# A minibinder on a Tim44-like domain

The starting design is a 63-residue minibinder that lays its third helix across strands of its target, a Tim44-like domain-containing protein from Bursaphelenchus. Structures and binding effects here are model predictions, and experiments might show otherwise.

Target sequence: MSKFHLFEGPCLLFRPFEIQRVFFNHLNEYRYKKLDPTYTREGLDAGVKEGIVRIAKDLREKNETKMVDYLGKHLRYRLKLRLPEMDKSVLQQNLNFDVDNIRKVYLHSIFMTMEGVKLTEDTRYTAFVTSIAYIDPKGTGPLSSFQVAKRVNDFLVCNITFGRTVKPMGKWRISDVNFFDPAVTEQLAHVYV

Starting binder: MIFVFVNGSELKLAIFALKKMEDMSEEEQEKYIKSLQDRGFSSDFQILLQALRSVDDGDLDDD

Predicted complex (target, then binder):
Amino acid sequence: MSKFHLFEGPCLLFRPFEIQRVFFNHLNEYRYKKLDPTYTREGLDAGVKEGIVRIAKDLREKNETKMVDYLGKHLRYRLKLRLPEMDKSVLQQNLNFDVDNIRKVYLHSIFMTMEGVKLTEDTRYTAFVTSIAYIDPKGTGPLSSFQVAKRVNDFLVCNITFGRTVKPMGKWRISDVNFFDPAVTEQLAHVYV
Amino acid sequence: MIFVFVNGSELKLAIFALKKMEDMSEEEQEKYIKSLQDRGFSSDFQILLQALRSVDDGDLDDD
């Protein structure tokens, strides 16, 4: 039986003890807060959950028109190719959840980039946030990392990347997303630990 | 602003991949990215590549 996945990749699961990434994430959050003083980690996680629920709804309804408002252009192209390959019933069966079913959200990475200034006369800074969310359609409320680790195969996993121009300040758009059964990481990747 | 990555080698590879895709159509770019997935490039790299690709061509711009 093939396991659910929106795309063949990326398929990130939370990995404990990534000390260097965690350290760099803290540095980059500090730097981002200098540009966006309203930033909090709690606000970020809430926004990530809202984005996941929004795209899950539009995916299970195959509502590509609404996706234009908040998806990046490359992601929309990939979905235009992918969605005709998927039964709407499969999407509705696997993506039927709301915000309370998102039991844990991990920050995978946050960083900013800068386009070259001297070539275009404009300087643009773009921020990216990638999160890993664990979704349990049959349960509600937050879980600890320990509770998630005990039940990893009971979850649907979401990898989601948000991007925004920071100077000037733009709105967040989803630039990349995947929903997958964690068992898929054994099927799609040649497994080396 | 300066960004910090977990792996500088992955950043260099991502920049190389972006240069390779510069002359490709959208369809060709997707096939190239798929080929990287098939060759075993990590999910961390794939996420980085897609993010940098978005910067490179104004994927996130408002009108």

On helix 3, binder I47, L48 and A51 meet a hydrophobic surface formed by target P10, L12, F111 and F128. Helix 2 runs past target H74, Y77 and R78, the acidic tail reaches target arginines, and the N-terminal loop makes light contact. This design is the first lead.

## Helix 2, helix 3 and the tail

E30T leaves the modelled likelihood of binding about the same. Threonine keeps helix 2 against target Y77 but loses the salt bridge to target R78, so that charge pair appears dispensable.

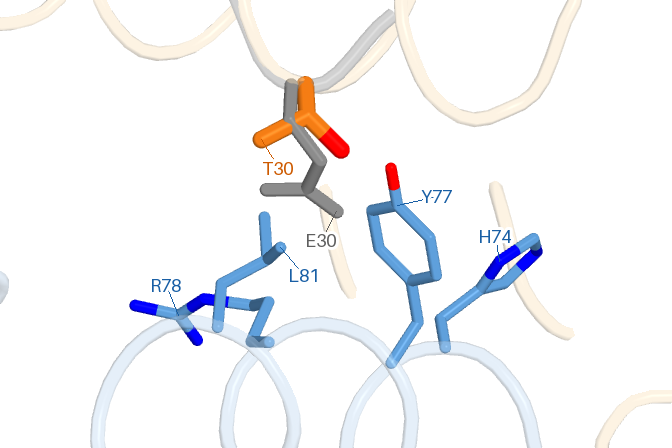
E30T near target H74, Y77 and R78, with the old side chain gray, the new one orange and target residues blue. Each close-up shows one of several predicted models, with close polar atoms joined by dashes; the discussion ignores those that don't recur across predictions.

With K34L+A51N, the model again sees little difference. Leucine on helix 2 touches target E8 where lysine formed a salt bridge. On helix 3, asparagine reaches target F111 as well as F128, although a polar amide is an imperfect partner for aromatic rings. Neither mutation is kept.

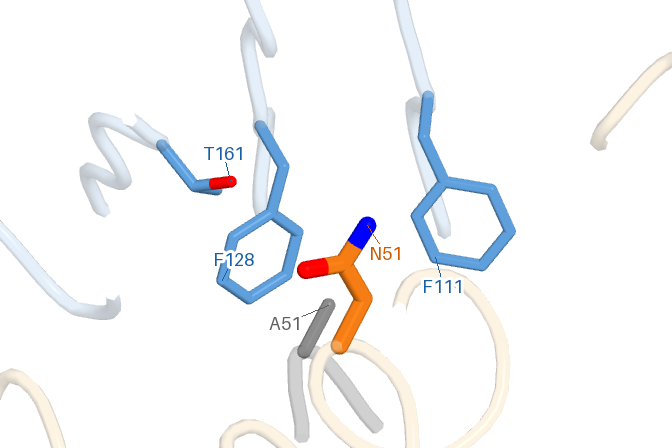
A51N beside target F111, F128 and T161.

D59K+L60V is about as likely to bind as the current lead, by the model. In the tail, lysine gives up aspartate's hydrogen bonds to the backbone of target K73 and H74 and pairs with target E115. Valine loses leucine's contacts with target F128, G163 and R173. The tail seems able to settle in another position, and the lead stays.

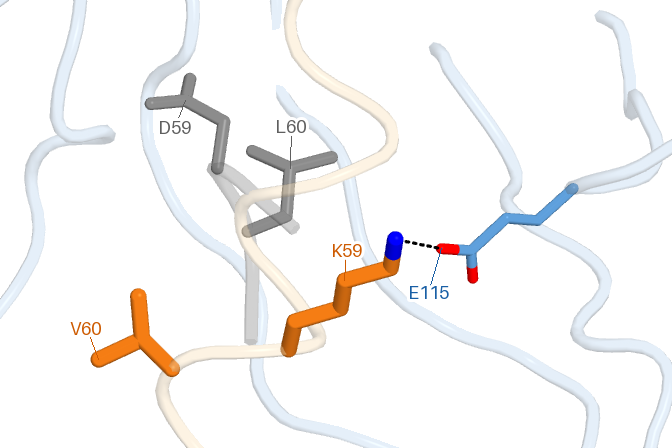
D59K+L60V and target E115, with the old binder overlaid on the new pose.

E30G+D59E makes binding far less likely in the model. The binder cannot be placed reliably, so there are no new contacts to read. Glycine may destabilize helix 2, and the longer glutamate may fit poorly against the backbone of target K73 and H74. Both positions have tolerated other residues, and either mutation could be responsible.

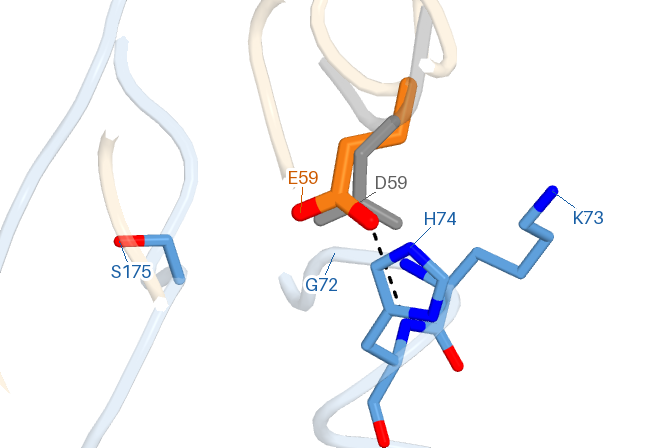
D59E with target G72, K73, H74 and S175.

## The N-terminal loop

The prediction hardly moves for V4S+E26M, which is set aside. Serine touches target F24, whereas valine only grazed target N28, R31 and F111. On helix 2, methionine lies against target H74 and Y77, replacing glutamate's hydrogen bond to H74 with nonpolar contact.

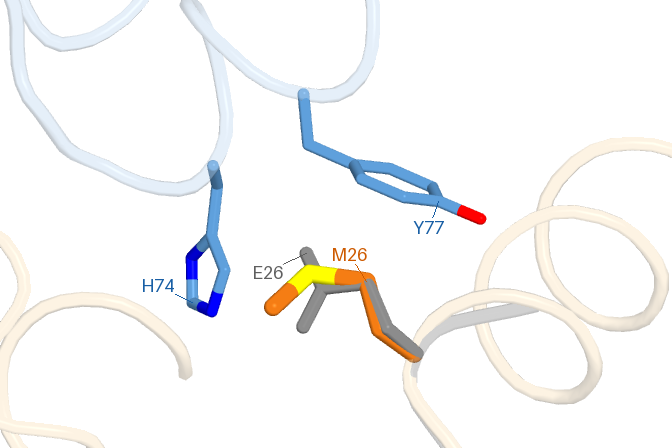
E26M next to target H74 and Y77.

V4I+V6P is more likely to bind, by the model, and becomes the current lead. Isoleucine rests against F24, L27 and R31 on a target helix, and its backbone hydrogen-bonds to target N28. Position 6, formerly against target R21, now meets target F24. A larger hydrophobic side chain and a loop-stiffening proline plausibly seat this segment better, though their shares cannot be separated.

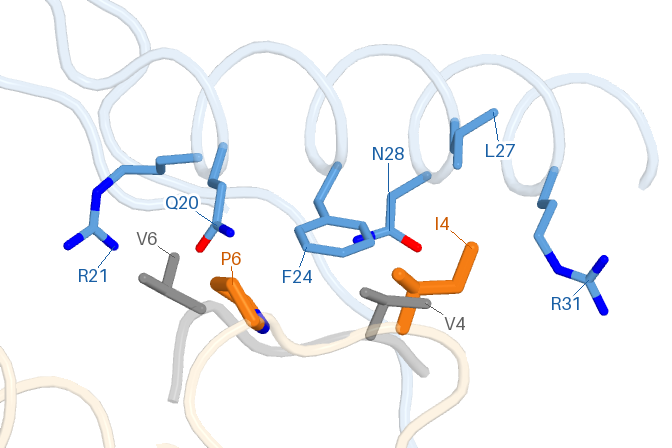
V4I+V6P along target Q20, R21, F24, L27, N28 and R31.

The model finds M1W+D61E less likely to bind, and both mutations are dropped. Methionine only brushed target M112, T113 and M114, and tryptophan finds no lasting contact. In the tail, glutamate forms a salt bridge with target R124, which aspartate barely reached in the current lead. These contacts do not explain the decline.

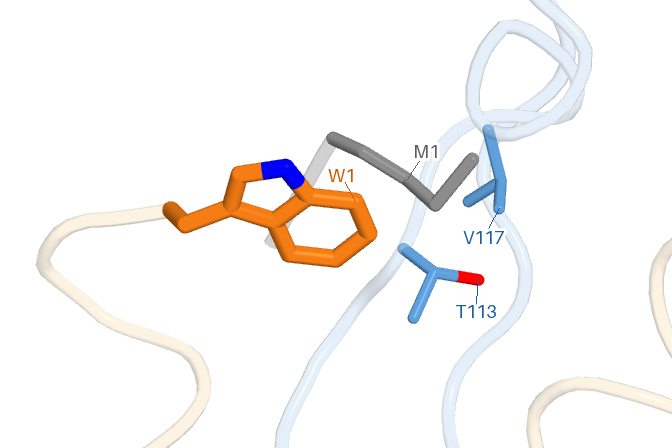
M1W near target T113 and V117, with the old binder superimposed on the new pose.

## The helical faces and the neighboring loop

Q50R raises the predicted likelihood of binding and is carried forward. This helix 3 position leaves target D176 and lies against target R78, bringing like charges together. Elsewhere, binder F3 gains contact with target F111, and binder Q37 hydrogen-bonds to the backbone of target E8. Arginines can stack, and the nearby acidic binder E30 may soften the repulsion, but the benefit could equally come from the wider adjustments.

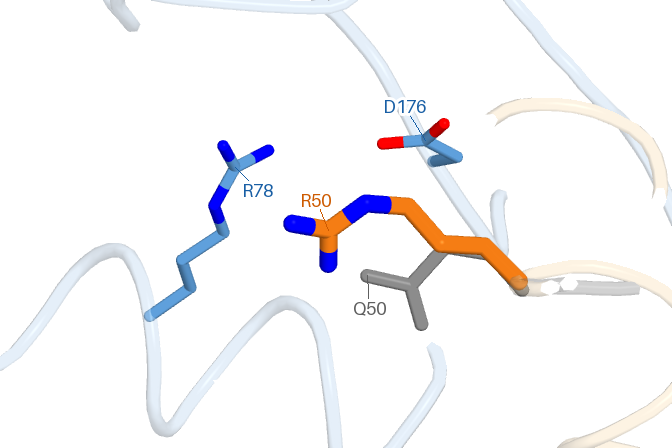
Q50R with target R78 and D176.

F3V+S43D makes no appreciable difference to the prediction and is not retained. Valine in the N-terminal loop keeps target F111 and exchanges target M112 for T113. On helix 3, aspartate preserves serine's hydrogen bond to the backbone of target C11, suggesting that either small polar residue can serve there.

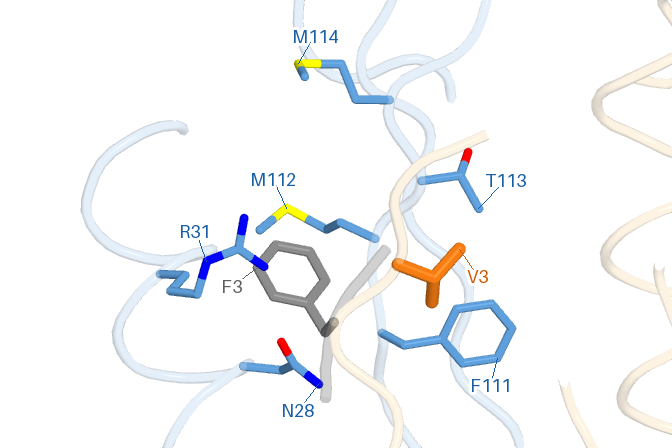
F3V among target R31, F111, M112, T113 and M114.

After R39E, modelled binding is about as likely as before, so the lead stands. The helix 2 arginine only skimmed target Y192, and glutamate has no persistent partner. Charge probably matters little this far out on the rim.

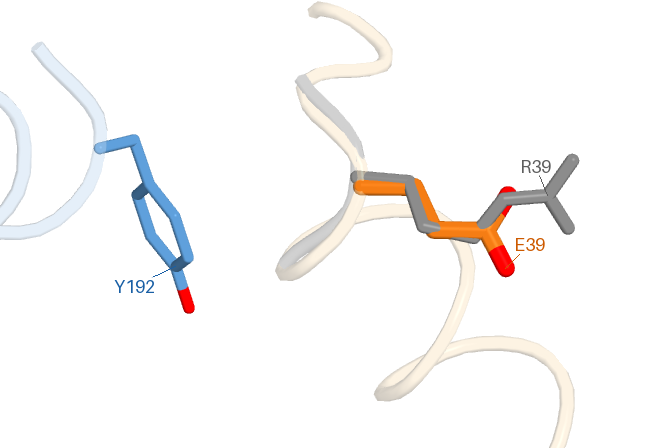
R39E near target Y192.

M1F is likewise neutral in the model and is left behind. In the current lead, methionine touches target R31, M114 and V117 and makes a backbone hydrogen bond with M114. Phenylalanine holds none of these, which suggests that the chain's tip contributes little.

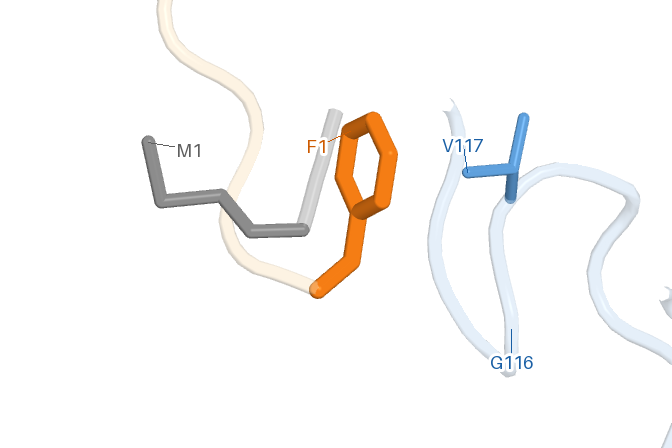
M1F near target G116 and V117, with the old binder laid over the new pose.

With F5Y+V55A, the design is more likely to bind by the model, and it takes over as the current lead. Tyrosine keeps the N-terminal loop against target F111. On helix 3, alanine retains target T113 and F128, loses target L119 and gains a backbone hydrogen bond with target R124. Binder P6 also gains a backbone hydrogen bond to target Q20. Alanine favors helices and may allow a closer approach than branched valine, but neither mutation is tested alone.

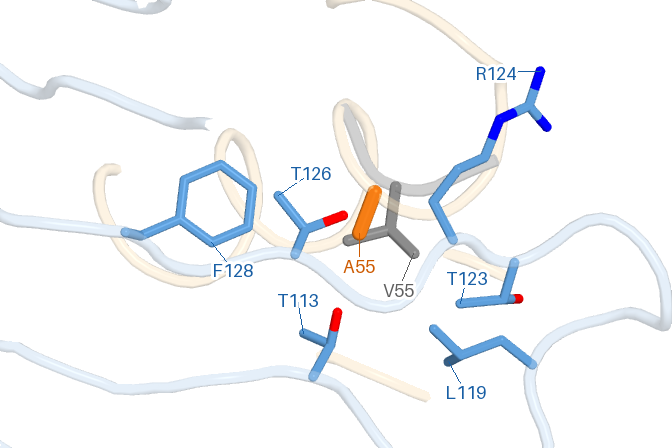
V55A among target T113, L119, T123, R124, T126 and F128.

## The margins of the interface

I2K+Q46I brings no real change in the predicted chance of binding and is not adopted. Position 2, previously in faint contact, makes a backbone hydrogen bond to target R31. On helix 3, isoleucine loses glutamine's contact with target P10, so the added hydrophobicity finds no partner.

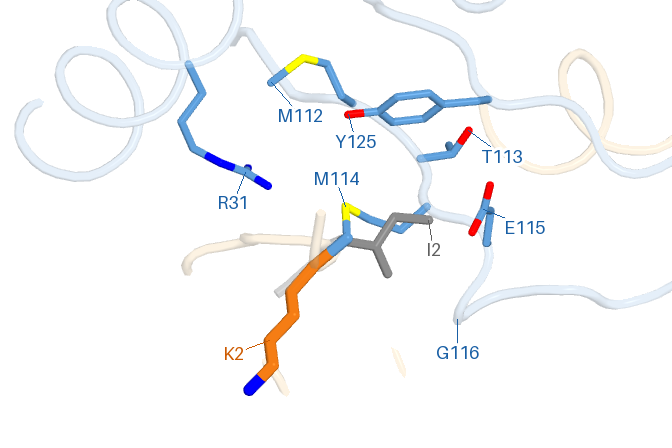
I2K near target R31, M112, M114 and G116.

E26M on its own is as likely to bind as the current lead, as far as the model can distinguish. Methionine keeps the contacts with target H74 and Y77 without the hydrogen bond to H74, implying that a long side chain is sufficient. Glutamate stays.

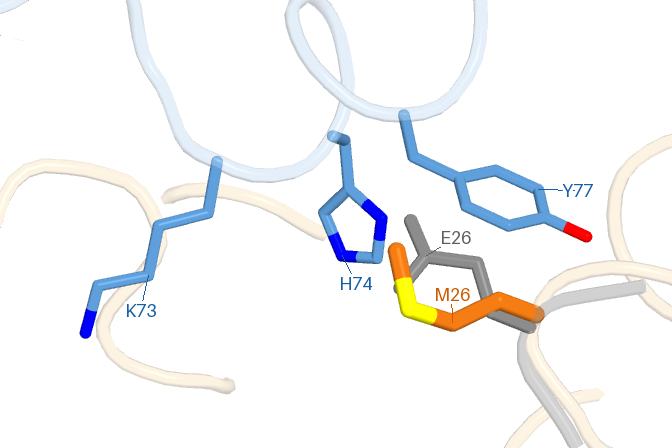
E26M alongside target K73, H74 and Y77.

For F3W, the predicted outlook is essentially unchanged. Phenylalanine lay against target T113, while tryptophan only grazes target F24. Position 3 does not appear to be an anchor, and the mutation is not kept.

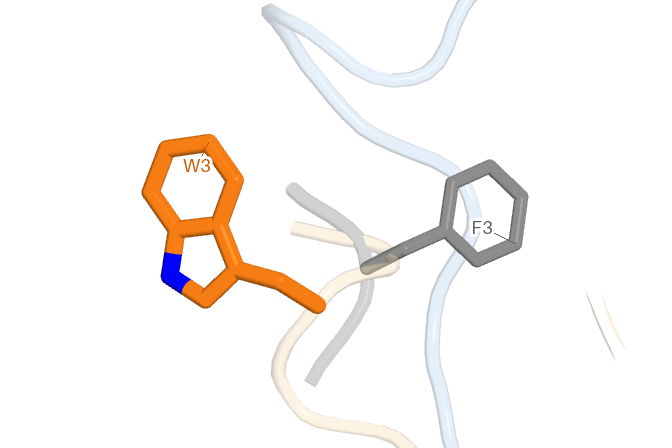
F3W, with the old binder overlaid on the new pose and no target residue close enough to draw.

Combining E26M+Q46I also leaves the model's verdict level with the lead. Methionine again rests on target H74 and Y77, and isoleucine again leaves target P10. Binder Q37 loses its hydrogen bond to the backbone of target E8, at no evident cost.

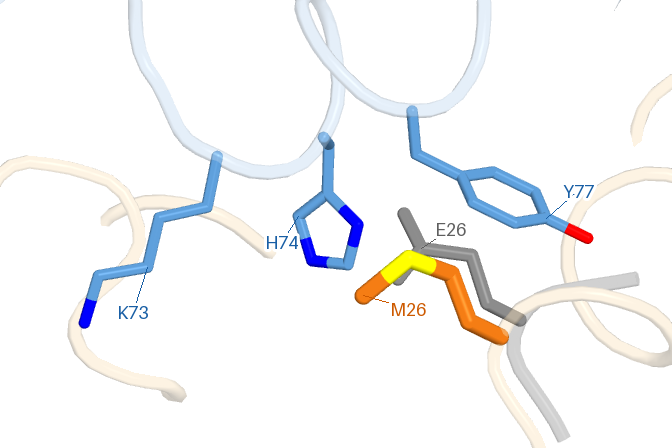
E26M from the E26M+Q46I design, with target K73, H74 and Y77.

## The whole interface

The best design carries V4I+V6P, Q50R and F5Y+V55A. By the model, it is far more likely to bind than the starting design, and its interface is predicted with confidence.

Final binder: MIFIYPNGSELKLAIFALKKMEDMSEEEQEKYIKSLQDRGFSSDFQILLRALRSADDGDLDDD

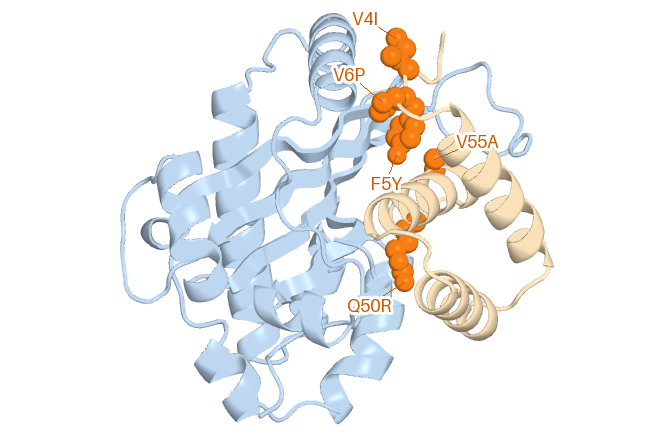
The final complex, with the target pale blue, the binder pale orange and side chains that differ from the start as orange spheres.

The predictions favor an N-terminal loop with hydrophobic I4 and P6 against the target helix bearing F24, and an aromatic residue at binder position 5 against target F111. On helix 3, they favor arginine at 50 and, together with Y5, a small alanine at 55. Binder I47 and L48 cover the hydrophobic surface around target P10, L12 and F111, while acidic binder D44, D62 and D63 pair with target arginines, though these positions go untested.

Binder positions 26 and 43 accept either a long side chain or a small polar one, respectively, and the changes tried at 2, 3, 39 and 46 bring no predicted gain. Large aromatic residues at position 1 find no steady partner. The combinations to avoid, by the model, are M1W+D61E and especially E30G+D59E.